# Engineering a nanobody against baseplate assembly protein V

The target was baseplate assembly protein V from Pseudomonas, possibly only one domain of it, and the binder was a nanobody of 126 residues.

Target sequence: MSYASAEHDRMLAGVVKDCYVVALDLTASPPMCRVSDGDWVSAWVRWHSVAAGKARHWRAPTLGEQGTLLSASGDVSQGTFIPGLYGNAGAQPDNRDHVEVWRFDDGGSLIYD

Starting nanobody: QVQLVESGGGLVQAGGSLRLSCAVSGRTDGIDAVGWFRQAPGKEREFVATIGWRNGYALYADSVKGRFTISRDTAKNMVFLQMNSLKIEDTALYYCAVNLSTGSVRIKDPSTYDYWGQGTQVTVSS

Modelled complex:
Amino acid sequence: MSYASAEHDRMLAGVVKDCYVVALDLTASPPMCRVSDGDWVSAWVRWHSVAAGKARHWRAPTLGEQGTLLSASGDVSQGTFIPGLYGNAGAQPDNRDHVEVWRFDDGGSLIYD
Amino acid sequence: QVQLVESGGGLVQAGGSLRLSCAVSGRTDGIDAVGWFRQAPGKEREFVATIGWRNGYALYADSVKGRFTISRDTAKNMVFLQMNSLKIEDTALYYCAVNLSTGSVRIKDPSTYDYWGQGTQVTVSS
Repeated sequence: MSYASAEHDRMLAGVVKDCYVVALDLTASPPMCRVSDGDWVSAWVRWHSVAAGKARHWRAPTLGEQGTLLSASGDVSQGTFIPGLYGNAGAQPDNRDHVEVWRFDDGGSLIYD
Repeated sequence: QVQLVESGGGLVQAGGSLRLSCAVSGRTDGIDAVGWFRQAPGKEREFVATIGWRNGYALYADSVKGRFTISRDTAKNMVFLQMNSLKIEDTALYYCAVNLSTGSVRIKDPSTYDYWGQGTQVTVSS
């Protein structure tokens, strides 16, 4: 394997990273978070919302929430975070294919069946 | 320039507790994180825990999770490592270190830390 090929493999491994939230700054504009894979901690990065155009959606990620960091050219300091990846820290709220469910921390939910 | 002074080391029986302190002084405006590392004789320096200087995030080595707690007192520029349920394998020279990174960082890698203290010895006896 050549040096150039090894460098390309390294950059590709950094383009998409599974991670979890370790810090939030909800007062920043735009709002920011830091994420980690347990060995590495990101710079402050923005996160993706369901909507950020004329319609707006607000639901901040929470500490420990899993998601995916996307970074152009493998430079995670310039990435953006997609929250909401199911895992052991946040299991799916339902397993039926005909429902829409939004479950909140206090036990409340919105369900369309 | 940042100066770091560790204290609180000593001899303790297995199962006991110690609290290490790291006093941080000098130009602290560029600090991103403060970490604790340890080195046993004949071994490489090993990550223990780190805390974000301004935001308080904490990460731990797997070997110390649930037993050690890192914290900070921002008014006094102090970082603490509370070590509970100590084991013989925790015996080491403990260093605090400062990371000045302005971006993403491999926080467990000692080479990413810019300034280091002299260390404080922790010895755990049976």

The target site comprised strands bearing Tyr20, Val22, Asp25 and Arg34, a loop from Gly38 to Trp44, and nearby loop residues Leu63, Val76 and Ser77. Numbering runs sequentially along each chain rather than by an antibody scheme.

All structures and outcomes here were computed, and none was measured. Each trial edited the working design, the best found up to that point. The starting nanobody could not be placed reliably on the target.

## CDR3 and its surroundings

Trial 1 introduced V105Y in CDR3, which our calculations indicated favored complex formation. The binder now took a defined position, with its Tyr105 resting against target Val41 and their backbones hydrogen-bonded. The larger side chain may have helped seat the loop. The edit was kept.

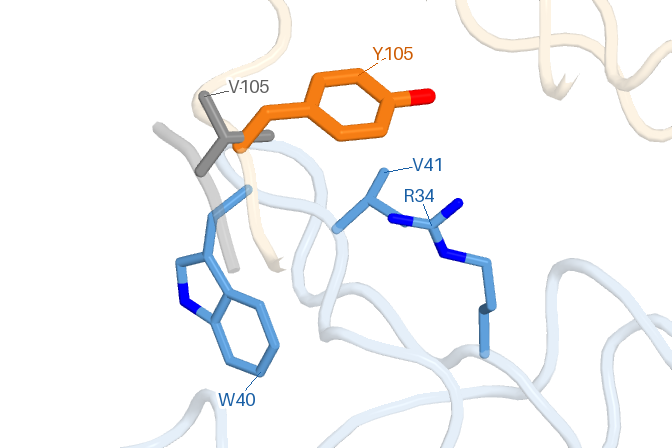
V105Y beside target Arg34, Trp40 and Val41, with the old side chain gray, the new one orange and target residues blue. These views use one predicted model apiece and draw its polar contacts as dashes; some don't hold up in repeat predictions, and the text doesn't count them.

Trial 2 made Y105E, and in silico affinity declined steeply relative to the working design. No reliable complex remained. A carboxylate was probably a poor replacement for a ring beside the target's nonpolar Val41, and the binder retained Tyr105.

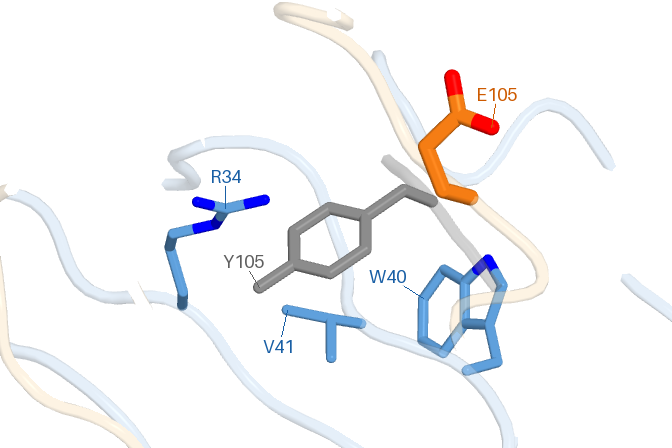
Y105E beside target Arg34, Trp40 and Val41.

Trial 3 combined R54S, S101D, Y105V and D109R, which appeared highly detrimental to predicted binding and were discarded. Binder Ser101 had bonded through its backbone to target Arg34, and binder Tyr105 had covered target Val41, but now placement was uncertain. Undoing the first edit may have contributed, although it was not isolated.

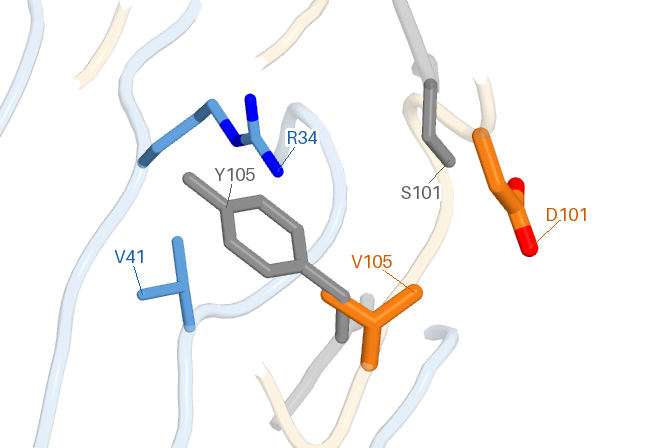
Y105V and S101D beside target Arg34 and Val41.

Trial 4 introduced D32L, Y57M, S101G and S104M, which, according to the prediction, made the binder far worse at holding the target. No dependable arrangement emerged. The rejected set removed both the binder's Asp32 salt bridge to target Arg34 and its Tyr57 ring, which had lain against target Tyr20, Val22, Leu63 and Gly64. Either loss could have mattered.

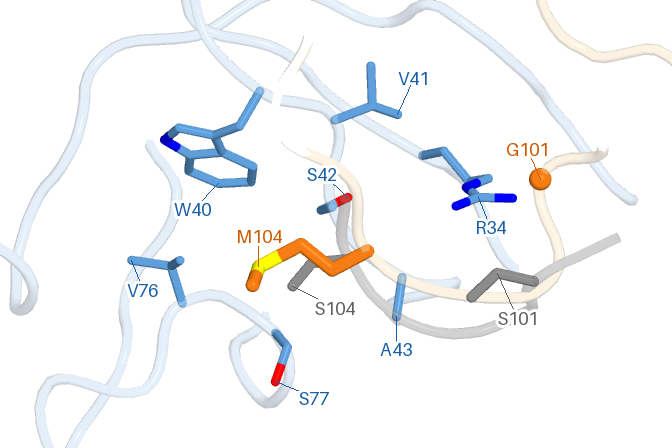
S104M and S101G beside target Arg34, Ser42 and Ser77.

With G103N and I107M in place in trial 5, predicted binding fell, and neither was kept. The binder lost its defined position. Its Gly103 backbone had bonded to target Arg34, while its Ile107 had nestled along target residues 38 to 41, a fit that flexible methionine may not have reproduced.

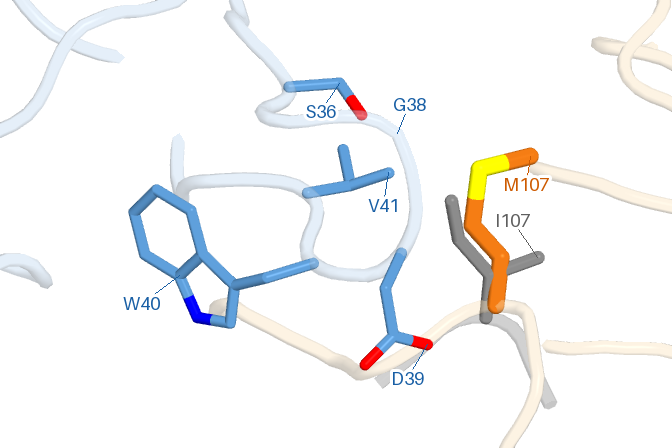
I107M beside target Gly38, Asp39, Trp40 and Val41.

## CDR2 and CDR3 across the strands and loop

Trial 6 engineered G52L into CDR2, and the target was predicted to find this binder a tighter partner. Glycine had made no lasting contact, whereas leucine reached target Val22, plausibly burying nonpolar surface. Binder Ser104 and Lys108 also gained hydrogen bonds to the target backbone, though binder Asn55 and Tyr57 lost some packing. The edit was carried forward.

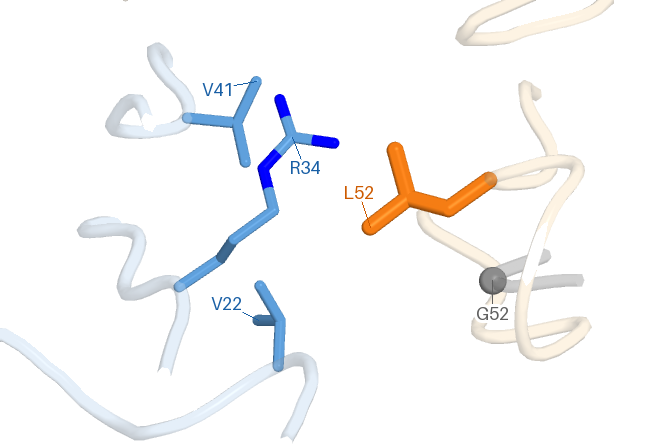
G52L beside target Val22, Arg34 and Val41.

Trial 7 paired T102Q with Y105V, which our calculations indicated favored complex formation, and both were kept. Binder Gln102 had no stable contact at this stage, while Val105 preserved the backbone bond to target Val41. Binder Leu52 now also touched that valine, perhaps making the tyrosine dispensable. A residue's value can depend on its neighbors.

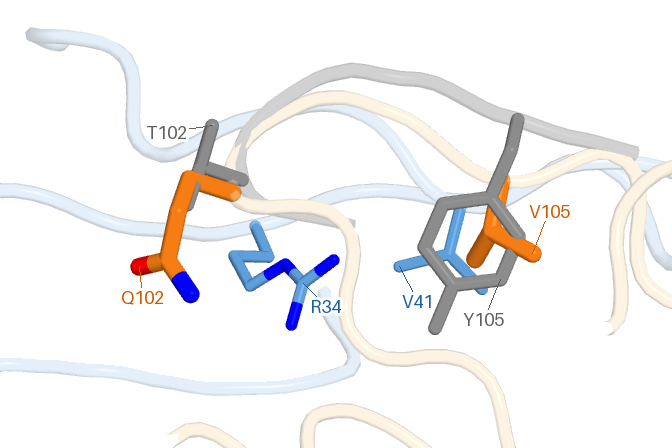
Y105V and T102Q beside target Arg34 and Val41.

Trial 8 made Y57I, L59W, S104T and K108L, and in silico affinity declined. Binder Trp59 gained packing and a hydrogen bond to target Tyr20, but leucine could not maintain the salt bridge from binder Lys108 to target Asp39, and binder Thr104 lost touch with target Ser42 and Ser77. The losses may have outweighed the gains, and the set was dropped.

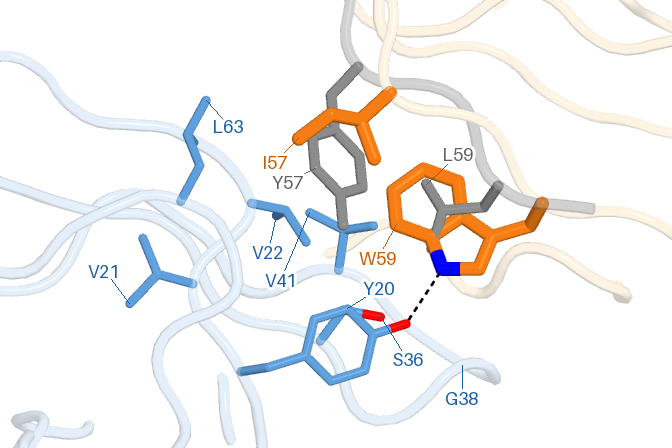
L59W and Y57I beside target Tyr20, Val22, Val41 and Leu63.

Trial 9 combined I31V, A58P, S101G and S104F, which appeared beneficial to predicted binding and were adopted. Of these binder positions, only 104 touched the target. Serine had met target Ser42, Val76 and Ser77, whereas phenylalanine lay against Trp40 and Val76. That nonpolar pairing was a plausible cause, but the other edits could have shaped the loops.

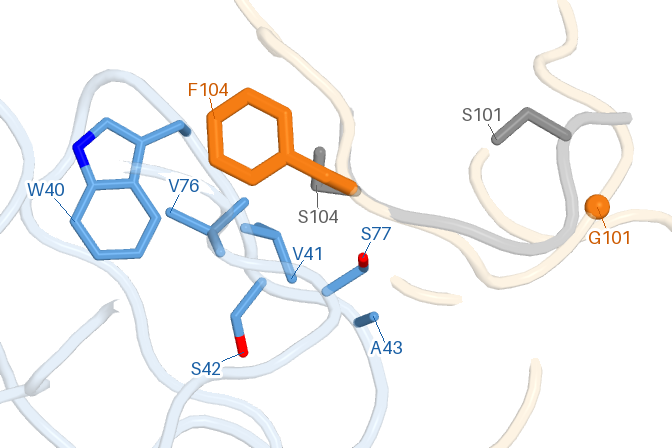
S104F and S101G beside target Trp40, Ser42, Val76 and Ser77.

Trial 10 introduced G30S, A33L, F104Y and T112S, which, according to the prediction, made the binder better at holding the target. Its Tyr104 kept the ring contacts and also reached target Ser77, a polar neighbor that may suit a hydroxyl. The other edited residues made no persistent contact, though indirect effects remained possible. All four entered the working design.

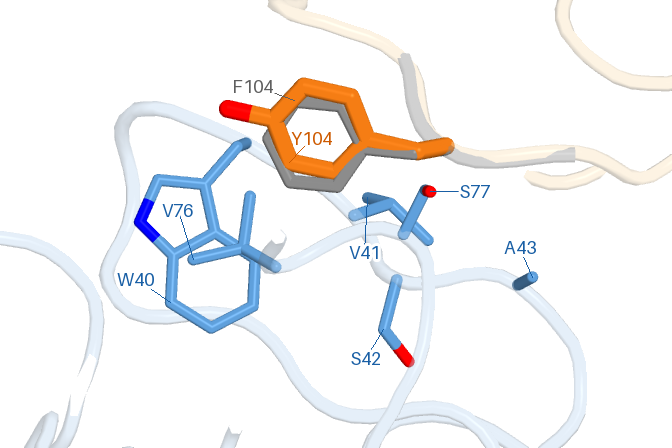
F104Y beside target Trp40, Val76 and Ser77.

With G103L in place in trial 11, predicted binding stayed level. The hydrogen bond to target Arg34 came from the binder's backbone and survived, while the leucine side chain added no contact. Glycine was retained.

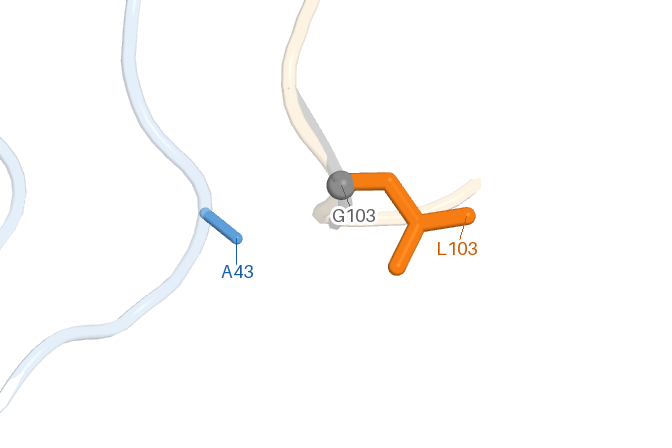
G103L beside target Ala43.

## Around target Val22, Asp25 and Arg34

Trial 12 engineered in L52E, R54V, Q102E and Y104S, giving what was predicted to be a much looser partner. The binder lost its Leu52 packing with target Val22, its Arg54 salt bridge to target Asp25, its Gln102 hydrogen bond to target Trp44, present by this stage, and its ring against target Trp40. New contacts from binder Ser104 and Asn55 apparently could not compensate, and the set was rejected.

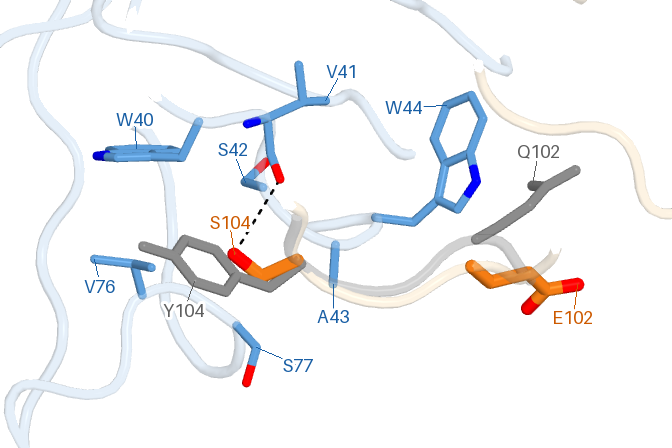
Y104S and Q102E beside target Trp40, Val41, Trp44 and Ser77.

Trial 13 made L52Y, R54Y, L59V and G103A, which our calculations indicated strongly disfavored complex formation. The binder could no longer be positioned reliably. Removing the charge that faced target Asp25, or crowding target Val22 with a ring, might explain this. None was kept.

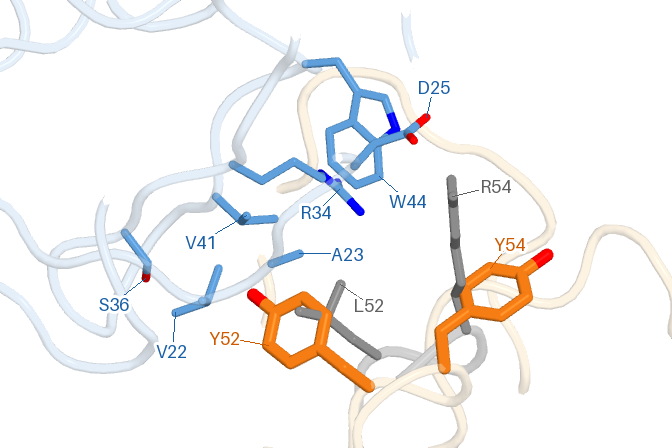
L52Y and R54Y beside target Val22, Asp25 and Trp44.

Trial 14 tested L52F alone, and in silico affinity declined. Phenylalanine touched target Val41 as well as Val22, but binder Arg54 lost target Asp25 and Trp44, and binder Ile107 lost target Trp40. The bulkier residue seemed to disturb contacts elsewhere, and leucine stayed.

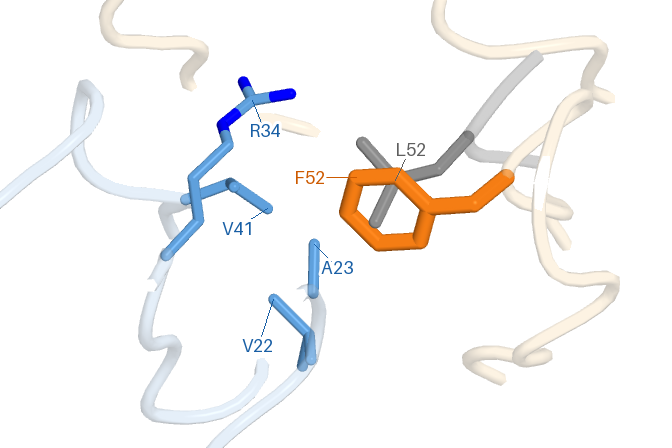
L52F beside target Val22 and Val41.

Trial 15 introduced L59F, which appeared inconsequential for predicted binding and was not adopted. The residue exchanged target Tyr20 for Val22, Ser36 and Val41, while binder Tyr57 lost target Leu63, suggesting an even trade.

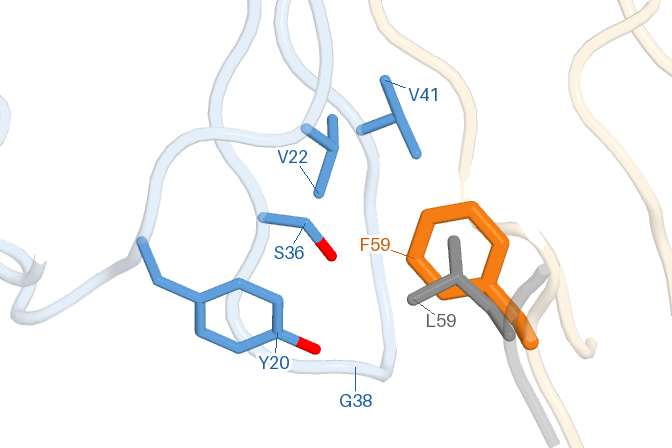
L59F beside target Tyr20, Val22, Ser36 and Val41.

Trial 16 paired D32G with Y57K, which, according to the prediction, made the binder worse at holding the target. Glycine gave up the salt bridge to target Arg34, and lysine kept target Val22 but lost Tyr20 and Leu63. Either change could have been responsible, despite a new hydrogen bond from binder Gln102 to target Arg34. Both were discarded.

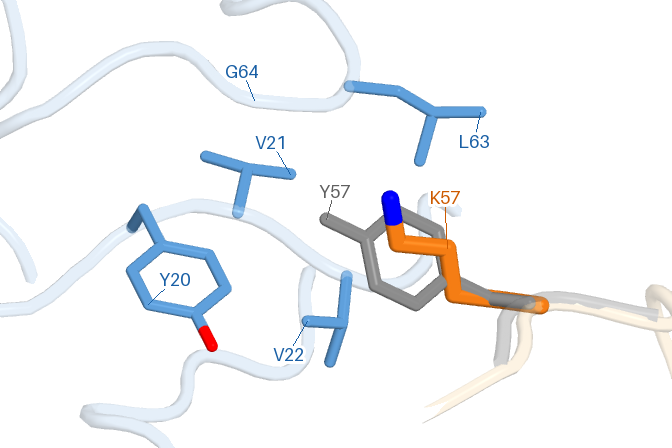
Y57K beside target Tyr20, Val22 and Leu63.

## Along the target loop from Gly38 to Trp44

With R106Y in place in trial 17, predicted binding stayed level. Arginine had only grazed target Asp39 and Trp40, whereas tyrosine settled against Trp40. The contacts did not explain why this brought no benefit. Arginine remained.

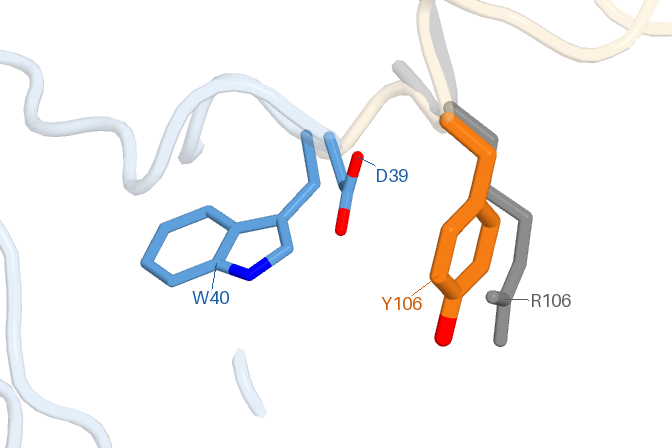
R106Y beside target Asp39 and Trp40.

Trial 18 engineered in G103P, V105A, R106T and K108R, and the target was predicted to find this binder a looser partner. Binder Ala105 and Arg108 preserved the bonds to target Val41 and Asp39, but binder Pro103 bonded to target Ala43 instead of Arg34. Binder Arg54 and Gln102 also lost their polar contacts, perhaps because rigid proline shifted the fit. The set was dropped.

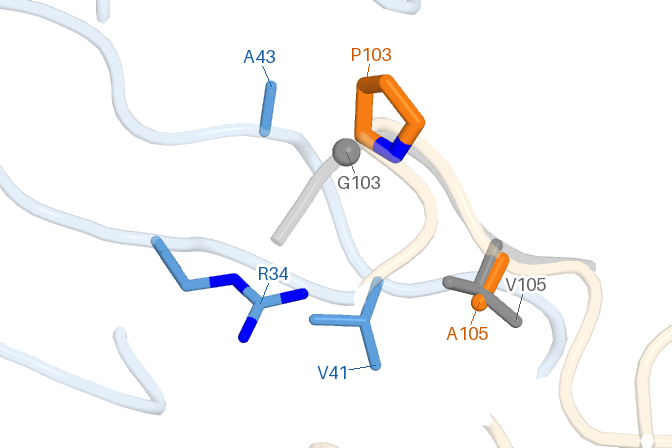
G103P and V105A beside target Arg34, Val41 and Ala43.

Trial 19 combined L52F, N55G, Q102P and I107V, which our calculations indicated strongly disfavored complex formation. The hydrogen bonds from binder Asn55 to target Val22 and from binder Gln102 to target Trp44 disappeared, and the binder's shorter Val107 missed target Gly38 and Trp40. Binder Arg54 disengaged, as it had with L52F alone. These losses probably acted together, and the set was rejected.

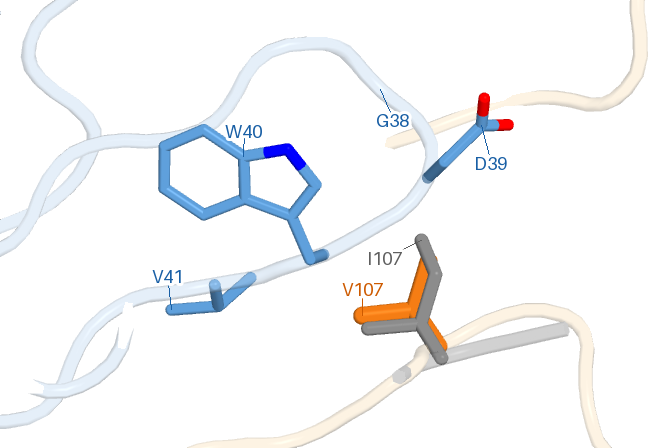
I107V beside target Gly38, Asp39, Trp40 and Val41.

## The whole interface

The best design came from trial 10 and was predicted to bind far better than the start, with a confidently modelled interface. It carried G30S, I31V, A33L, G52L, A58P, S101G, T102Q, S104Y and T112S.

Final nanobody: QVQLVESGGGLVQAGGSLRLSCAVSGRTDSVDLVGWFRQAPGKEREFVATILWRNGYPLYADSVKGRFTISRDTAKNMVFLQMNSLKIEDTALYYCAVNLGQGYVRIKDPSSYDYWGQGTQVTVSS

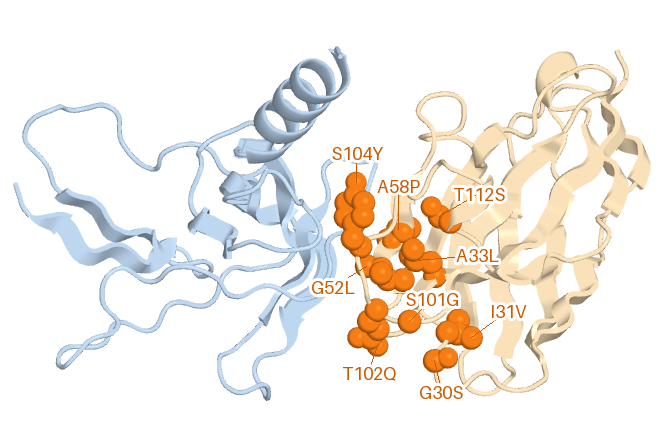
The final complex, with the target pale blue, the binder pale orange and side chains that differ from the start as orange spheres.

The predictions favored a binder whose CDR3 backbone paired with target Val41 and Asp39 through positions 105 and 107. For packing, they favored binder Tyr104 against target Trp40, Val76 and Ser77, binder Ile107 along the target loop, and binder Leu52 and Tyr57 over the patch around target Val22. Complementary charges surrounded these contacts, with binder Asp32, Arg54 and Lys108 facing target Arg34, Asp25 and Asp39, respectively. The binder's amide residues Asn55 and Gln102 supplied hydrogen bonds.

Extra bulk at binder positions 59, 103 and 106 brought no predicted gain when tested alone. The clearest substitutions to avoid were glutamate at 105 and phenylalanine at 52. The predictions also disfavored removing the salt bridges, replacing binder Tyr57 or Ile107, and placing proline at 102 or 103, although that evidence came only from combined edits.